# Mutating a nanobody against a DUF3617 family protein

The starting design is a 113-residue nanobody bound, in the model, to a DUF3617 family protein from Hyphomicrobiales, possibly a single domain of it. Structures and outcomes here are all computed, so each effect on binding is a plausible estimate and not a measurement.

Target: MVSAILATAEALPASAGQGRLPEALTGLWATEAASCAKPDNDDRVEITRDRIEFFAASCRIDALRQTKAGDYRMDETCEAEGEADAIAGRLIVKGRDRIEIRQGETRHALLRCPKPAAAARSNLQ

Starting design: DVQLVESGGGLVQPGGSLRLSCAASESIPWWYSMAWYRQGPGEQRELVAVIRFAGVTKYADSVKGRFTISRDNAKNMVYLLMSNLRPEDTAVYYCNRRGKDPWGQGTQVTVSS

Backbone model:
Amino acid sequence: MVSAILATAEALPASAGQGRLPEALTGLWATEAASCAKPDNDDRVEITRDRIEFFAASCRIDALRQTKAGDYRMDETCEAEGEADAIAGRLIVKGRDRIEIRQGETRHALLRCPKPAAAARSNLQ
Amino acid sequence: DVQLVESGGGLVQPGGSLRLSCAASESIPWWYSMAWYRQGPGEQRELVAVIRFAGVTKYADSVKGRFTISRDNAKNMVYLLMSNLRPEDTAVYYCNRRGKDPWGQGTQVTVSS
């Protein structure tokens, strides 16, 4: 009886194995607009579908689960200062061009930087 | 160029508790590790606790379960909560960016009846 209920683990069919954020979230982000044009600023964050790159830390997204629209839970492996740690992370969409990334008690409120030559990525809902 | 000022030390009886504070003169990026070290009389400075990227903590075996390191990035503060103190915890305590110069003056903790 209980085992048959636990077989409904199919409720998370492929989420853990993909580790991929939506394409619409990829690109350059920063804590303030002025930093977007300053390539060496330490408040810039580059997001790819499977990585979040901070100034001095690189995080691979090993698993991703969306708990509701615009709310992503991430299992990350982050390398900083020559060492790697397993980190539980969260990305929350706050608006079309605004997100918050949380890691432990650390919060990063970020705004989207425009891309060179073409500002719009049409896949962000 | 970052100045670190330790405070909160004092004289305490065995079994007591103290909370050490470390104030940084400017923002320390959250991805840098911060650590507490201690140096007893005639001894070398030893690592006591470290708090790493995203709040991962590690402790020397001698203090594990009794000491807790934490940080508040918004206030540029690092803390060491020490409980169940023992005479061998007597030392000058320093906070530091994982062994990098310069060091602060430290704060004295004396555990004695």

Numbering runs sequentially along each chain, without an antibody scheme. In the binder's CDR1, W30 lies against target F54 and H108, W31 covers target D42, F55 and A56, and S33 hydrogen-bonds to target E81.

In CDR2, F53 occupies a largely nonpolar patch formed by target F54, A57, C59, C78, A80 and Q103. Binder A54 rests on target I87 and Q103, and binder V56 on target D85. Binder R52 forms salt bridges with target E83 and D85, and R98 in CDR3 also pairs with E83.

## P29R, W31Y, S33Q and G55E

With P29R, W31Y and S33Q in CDR1 and G55E in CDR2, the variant is a better predicted binder. Where proline only grazed target D42, R29 forms a salt bridge. Y31 gives up target F55 but adds a hydrogen bond to D42. Q33 packs against target E81 and E83, with hydrogen bonds to E81 involving both partners' backbones. Binder E55 reaches target E105 and T106 and hydrogen-bonds to their backbone, where glycine made no lasting contact.

Elsewhere, binder R97 gains a salt bridge with target E81, while R52 loses a hydrogen bond to the backbone of target A80. The added polar pairing plausibly helps, though no single mutation can be credited. This variant becomes the working design.

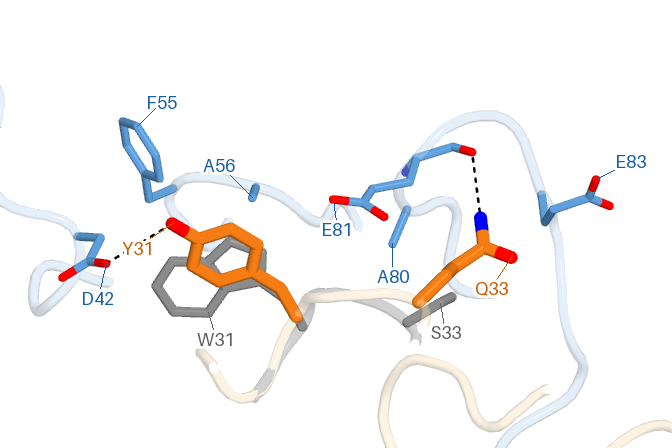
W31Y and S33Q near target D42, F55, A56 and E81, with old side chains gray, new ones orange and target residues blue. Only one of the repeated predictions is pictured each time, with dashes for its possible hydrogen bonds; some don't hold up in repeat predictions, and the text doesn't count them.

## Y31V

Y31V is predicted to weaken binding sharply, and the variant has no reliable placement on the target. Valine is short and lacks a hydroxyl, so it probably cannot reproduce tyrosine's hydrogen bond to target D42 or its coverage of D42 and A56. Y31 stays.

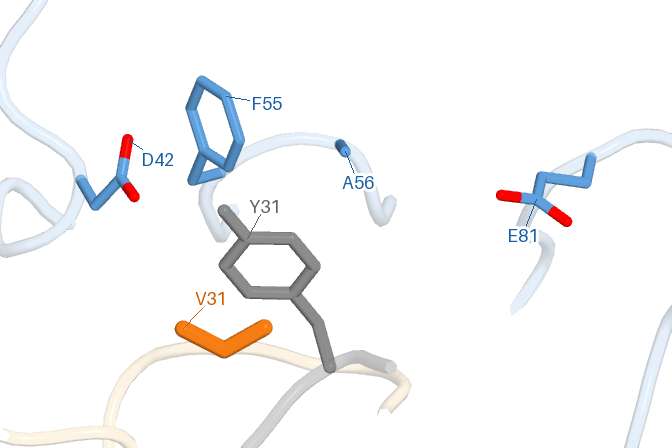
Y31V beside target D42, F55, A56 and E81.

## F53L

The CDR2 mutation F53L gives a much poorer predicted binder, whose docking is uncertain. Leucine is still hydrophobic, but the patch around target A57, C59, C78 and A80 seems to need the breadth of a flat ring. The working design keeps F53.

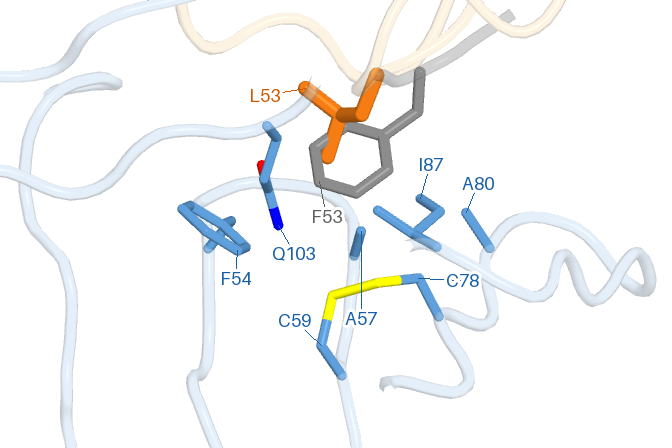
F53L among target F54, A57, C59, C78, A80, I87 and Q103.

## W30S, E55K, V56Y and R98Y

Together, W30S, E55K, V56Y and R98Y are predicted to bind far more weakly, with no trustworthy pose. The variant removes the ring on target F54 and H108, reverses the charge beside target E105 and T106, adds bulk at target D85 and drops the charge paired with target E83. Any of these could contribute, and none is kept.

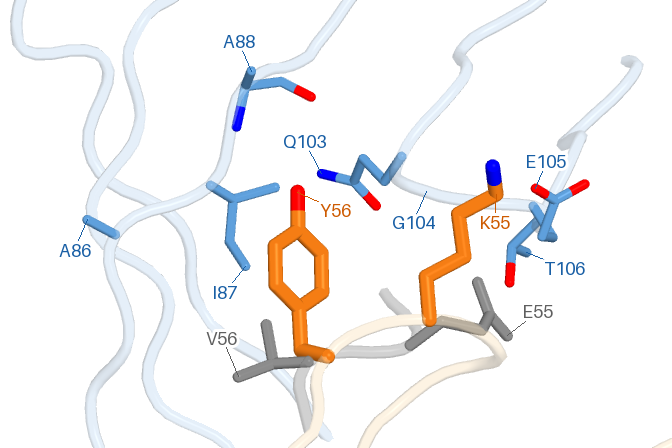
E55K and V56Y laid onto the earlier design's pose, near target I87, Q103, E105 and T106.

## R98G

R98G, in CDR3, is predicted to weaken binding. The salt bridge to target E83 disappears, and binder Q33 and E55 lose hydrogen bonds to the backbones of target E81 and E105. Either the missing charge or a more flexible loop could be responsible. R98 remains.

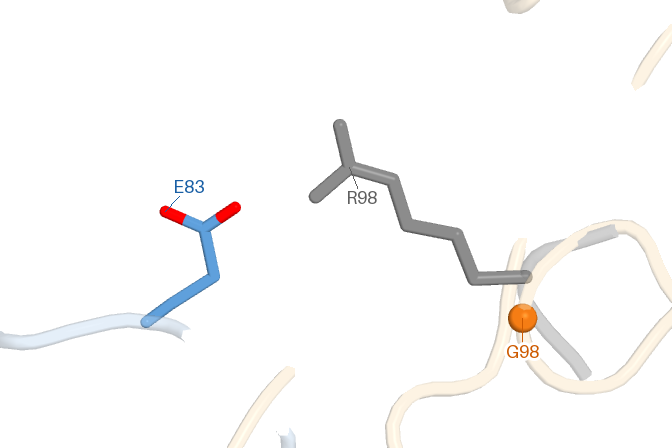
R98G next to target E83.

## W30L

With W30L, the variant is a far poorer predicted binder, and the model cannot place it with confidence. Tryptophan lies against the rings of target F54 and H108, a setting that likely suits an aromatic face better than a branched aliphatic chain. The mutation is dropped.

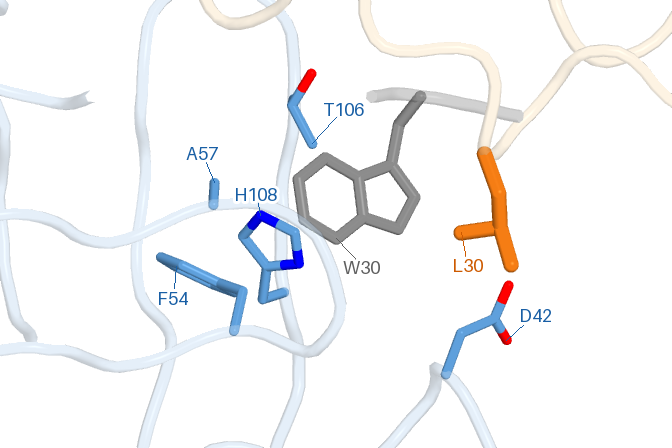
W30L laid onto the earlier design's pose, near target F54, A57, T106 and H108.

## Y31R

Y31R is predicted to bind much more weakly and yields no dependable pose. Arginine might seem a natural partner for target D42, but its charge apparently cannot replace a ring packed on D42 and A56. The working design is unchanged.

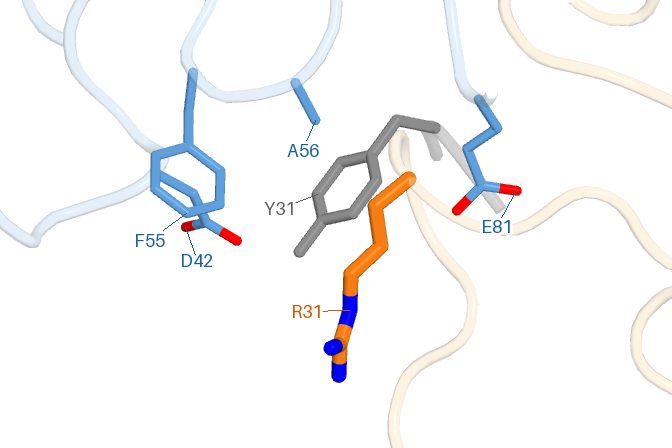
Y31R laid onto the earlier design's pose, beside target D42, F55, A56 and E81.

## S27R

S27R, in CDR1, is predicted to strengthen binding. Neither serine nor arginine makes a steady contact with the target, although binder Y31 now also packs against target E81. Added positive charge may suit this acidic surface, but the contacts do not establish a cause. R27 joins the working design.

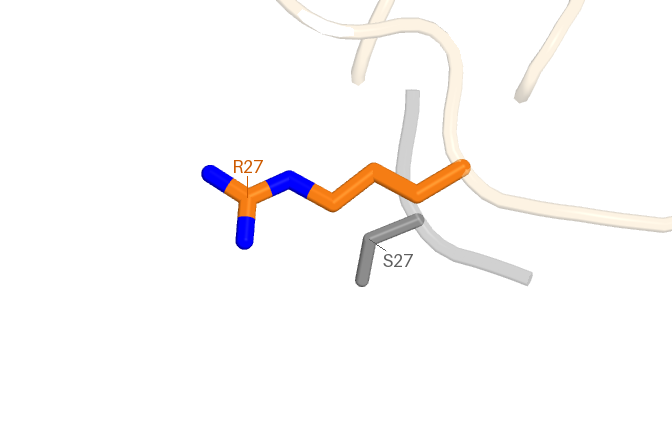
S27R, with no target residue close enough to be drawn.

## W30F

The W30F variant is predicted to bind more tightly. Phenylalanine keeps tryptophan's contacts with target F54, T106 and H108 and lets go of target A57. No new contact explains the gain. Since leucine fares badly here, a reasonable inference is that the site wants a ring and fits the smaller one more comfortably. F30 is carried forward.

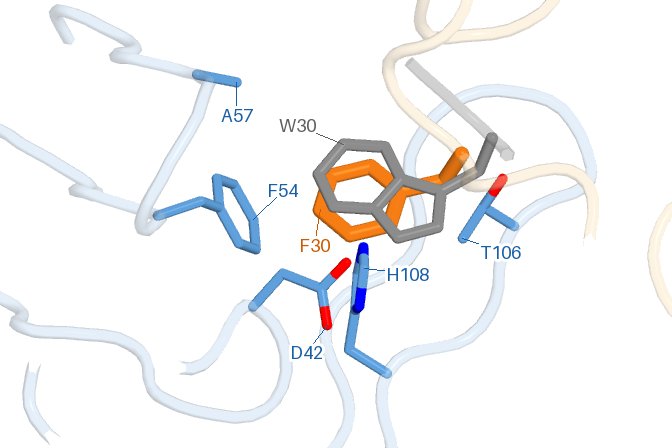
W30F near target F54, A57, T106 and H108.

## R29K, F30L, Q33H and E55D

Combining R29K, F30L, Q33H and E55D gives a much poorer predicted binder, and the pose shifts. K29 pairs with target D43 instead of D42, L30 holds only target H108, and H33 touches target E81 without glutamine's hydrogen bonds. The shorter D55 bonds to target T106 instead of E105.

Binder Y31 also loses its hold on target D42 and A56, while binder Y32 picks up A56 and binder F53 picks up target F54. These modest substitutions seem collectively to pull CDR1 out of register, and all are discarded.

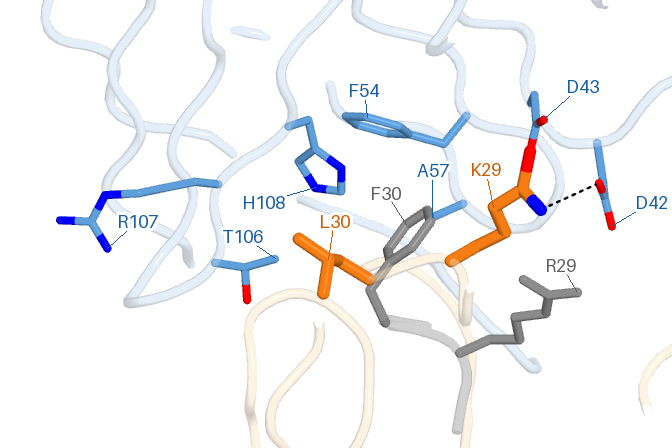
F30L and R29K near target D42, D43, F54, T106 and H108.

## R29T

R29T alone is predicted to weaken binding greatly. Threonine cannot form the salt bridge to target D42, and its neighbours suffer too: Y31 loses D42, and F30 leaves target F54, which binder F53 now touches. The arginine appears to help position this whole stretch of CDR1, and it stays.

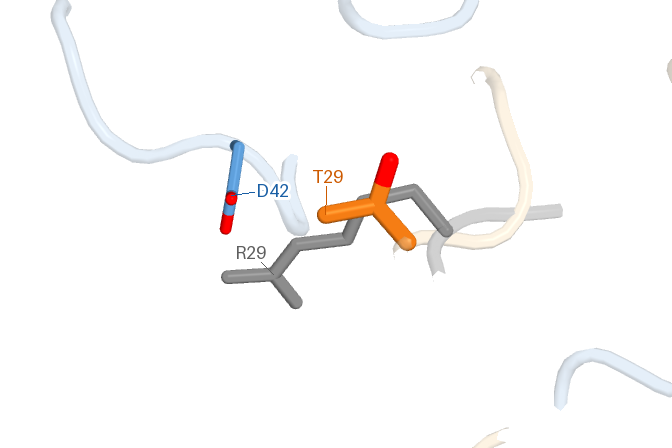
R29T beside target D42.

## Y31W

Restoring tryptophan with Y31W leaves predicted binding about the same. The hydrogen bond to target D42 goes, but the larger ring keeps the packing on target D42, A56 and E81 and adds target F55. Extra packing may offset the lost bond, which suggests that the ring matters more than the hydroxyl. The working design retains Y31.

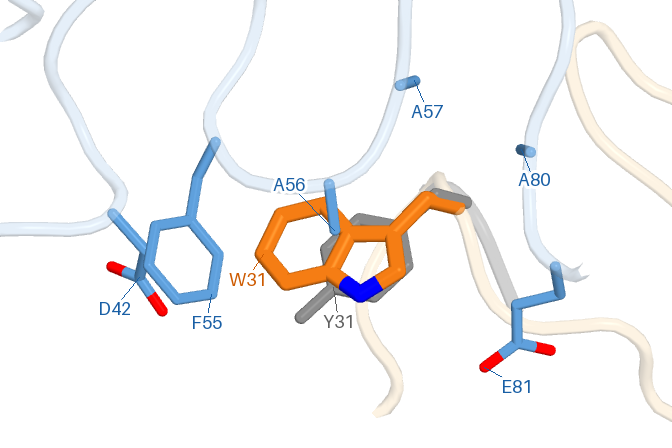
Y31W among target D42, F55, A56 and E81.

## F30I, Y31R, Y32H and A54S

The variant carrying F30I, Y31R, Y32H and A54S is predicted to bind far more weakly, and its position on the target is unresolved. It loses the rings at binder positions 30 and 31, changes a residue that only brushes target E81, and puts a hydroxyl near target I87. Y31R was already very damaging alone, so little can be inferred about the others. None is adopted.

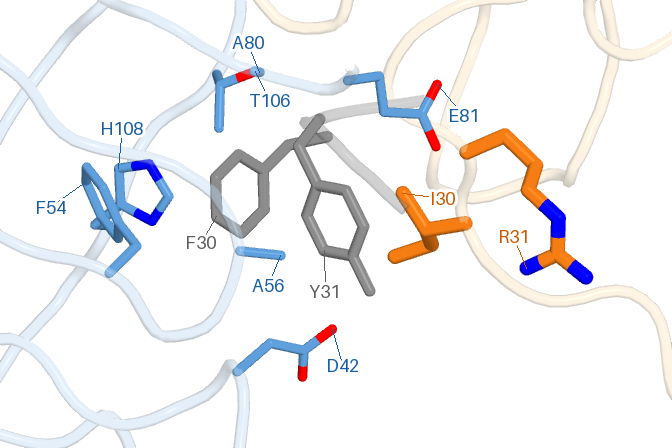
Y31R and F30I laid onto the earlier design's pose, near target D42, F54, A56 and H108.

## R29K, F30S, R52T and F53M

R29K, F30S, R52T and F53M together make a far poorer predicted binder with no convincing pose. The rings on target F54 and H108 and on the C59 and C78 patch are gone, as is the arginine bridging target E83 and D85. The partner of target D42 changes too, so the loss cannot be apportioned. The working design stands.

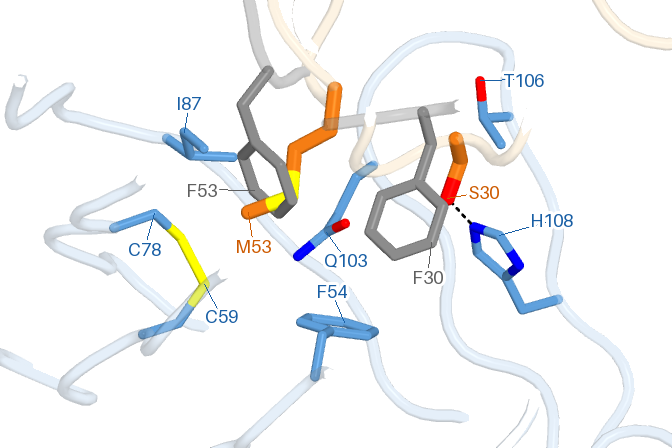
F53M and F30S near target F54, C59, C78, I87 and H108.

## R98A

R98A makes no appreciable difference to predicted binding. In the current working design, R98 only skims target E83, so alanine has little to lose, although binder Q33 drops its hydrogen bond to the backbone of target E81. The earlier cost of glycine may reflect flexibility, or the salt bridge present in that background. R98 is left in place.

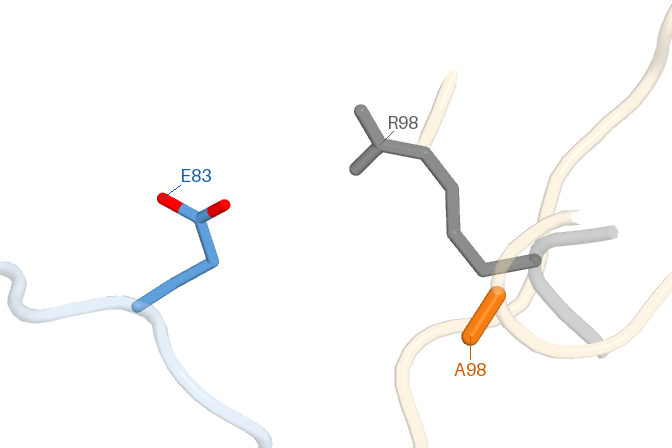
R98A next to target E83.

## Y31E, Y32S, V56I and R98K

With Y31E, Y32S, V56I and R98K, the variant is predicted to bind more weakly. E31 leaves target D42 and E81, packing on target A56 and A57 and bonding to the A56 backbone. S32, like the tyrosine before it, hardly meets target E81.

Several contacts are gained: binder I56 extends to target I87, K98 forms a salt bridge with target E83, and R27 and R29 make new contacts with target D42. Trading a ring for a negative charge between acidic residues may outweigh them, though that mutation is not isolated. The set is not kept.

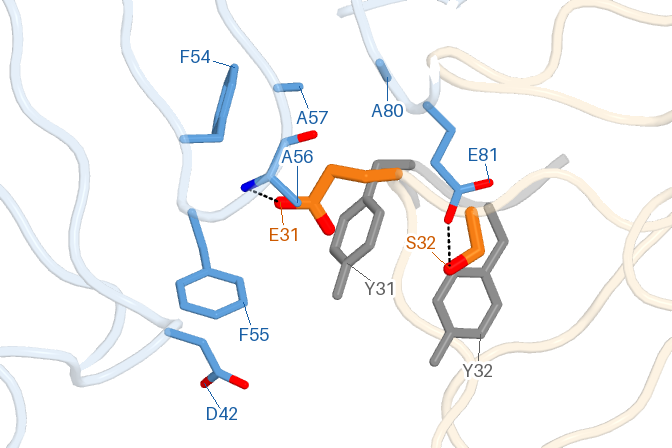
Y31E and Y32S near target D42, A56, A57 and E81.

## R29G

R29G is predicted to weaken binding severely. The salt bridge to target D42 fades to a glancing touch and, as with threonine, binder Y31 loses its hydrogen bond to D42. New contacts, including Y31 with target F55 and binder E55 with target T106, do not appear to compensate. R29 is retained.

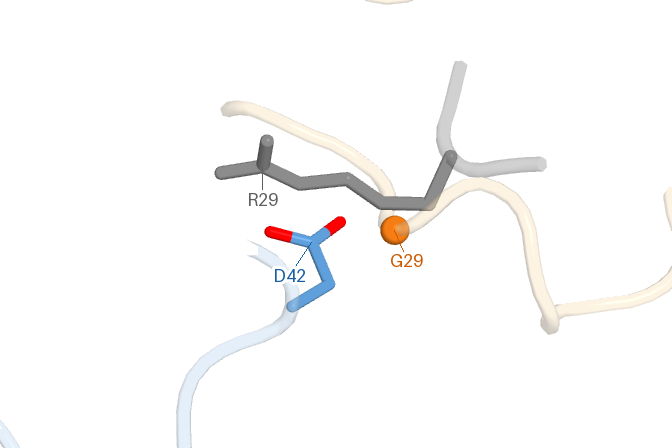
R29G beside target D42.

## The final design

The best design carries S27R, P29R, W30F, W31Y, S33Q and G55E. It is a far better predicted binder than the start, and its interface is modelled with confidence.

Final design: DVQLVESGGGLVQPGGSLRLSCAASERIRFYYQMAWYRQGPGEQRELVAVIRFAEVTKYADSVKGRFTISRDNAKNMVYLLMSNLRPEDTAVYYCNRRGKDPWGQGTQVTVSS

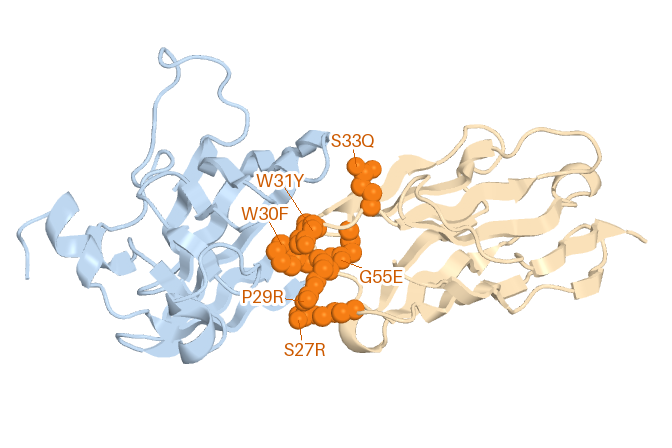
The final complex, with the target pale blue, the binder pale orange and side chains that differ from the start as orange spheres.

## What this target wants

The predictions favor aromatic side chains flanked by partners for the target's acidic residues. Binder position 53 wants phenylalanine on the patch around target C59, C78 and A80. Position 30 does best with phenylalanine against target F54 and H108, and position 31 takes tyrosine or tryptophan over target D42 and A56. Arginine is favored at 29, paired with target D42, and at 27, despite having no steady contact there.

Binder Q33 and R97 at target E81, R52 at target E83 and D85, and E55 at target E105 complete the polar network, while binder A54 and V56 pack on target I87 and D85. Their individual contributions are untested. Position 98 tolerates alanine in the final background.

The predictions argue against leucine at binder position 30 or 53, valine or arginine at 31, threonine or glycine at 29, and possibly glycine at 98. Matching hydrophobicity or offering an opposite charge does not appear to replace a well-placed ring.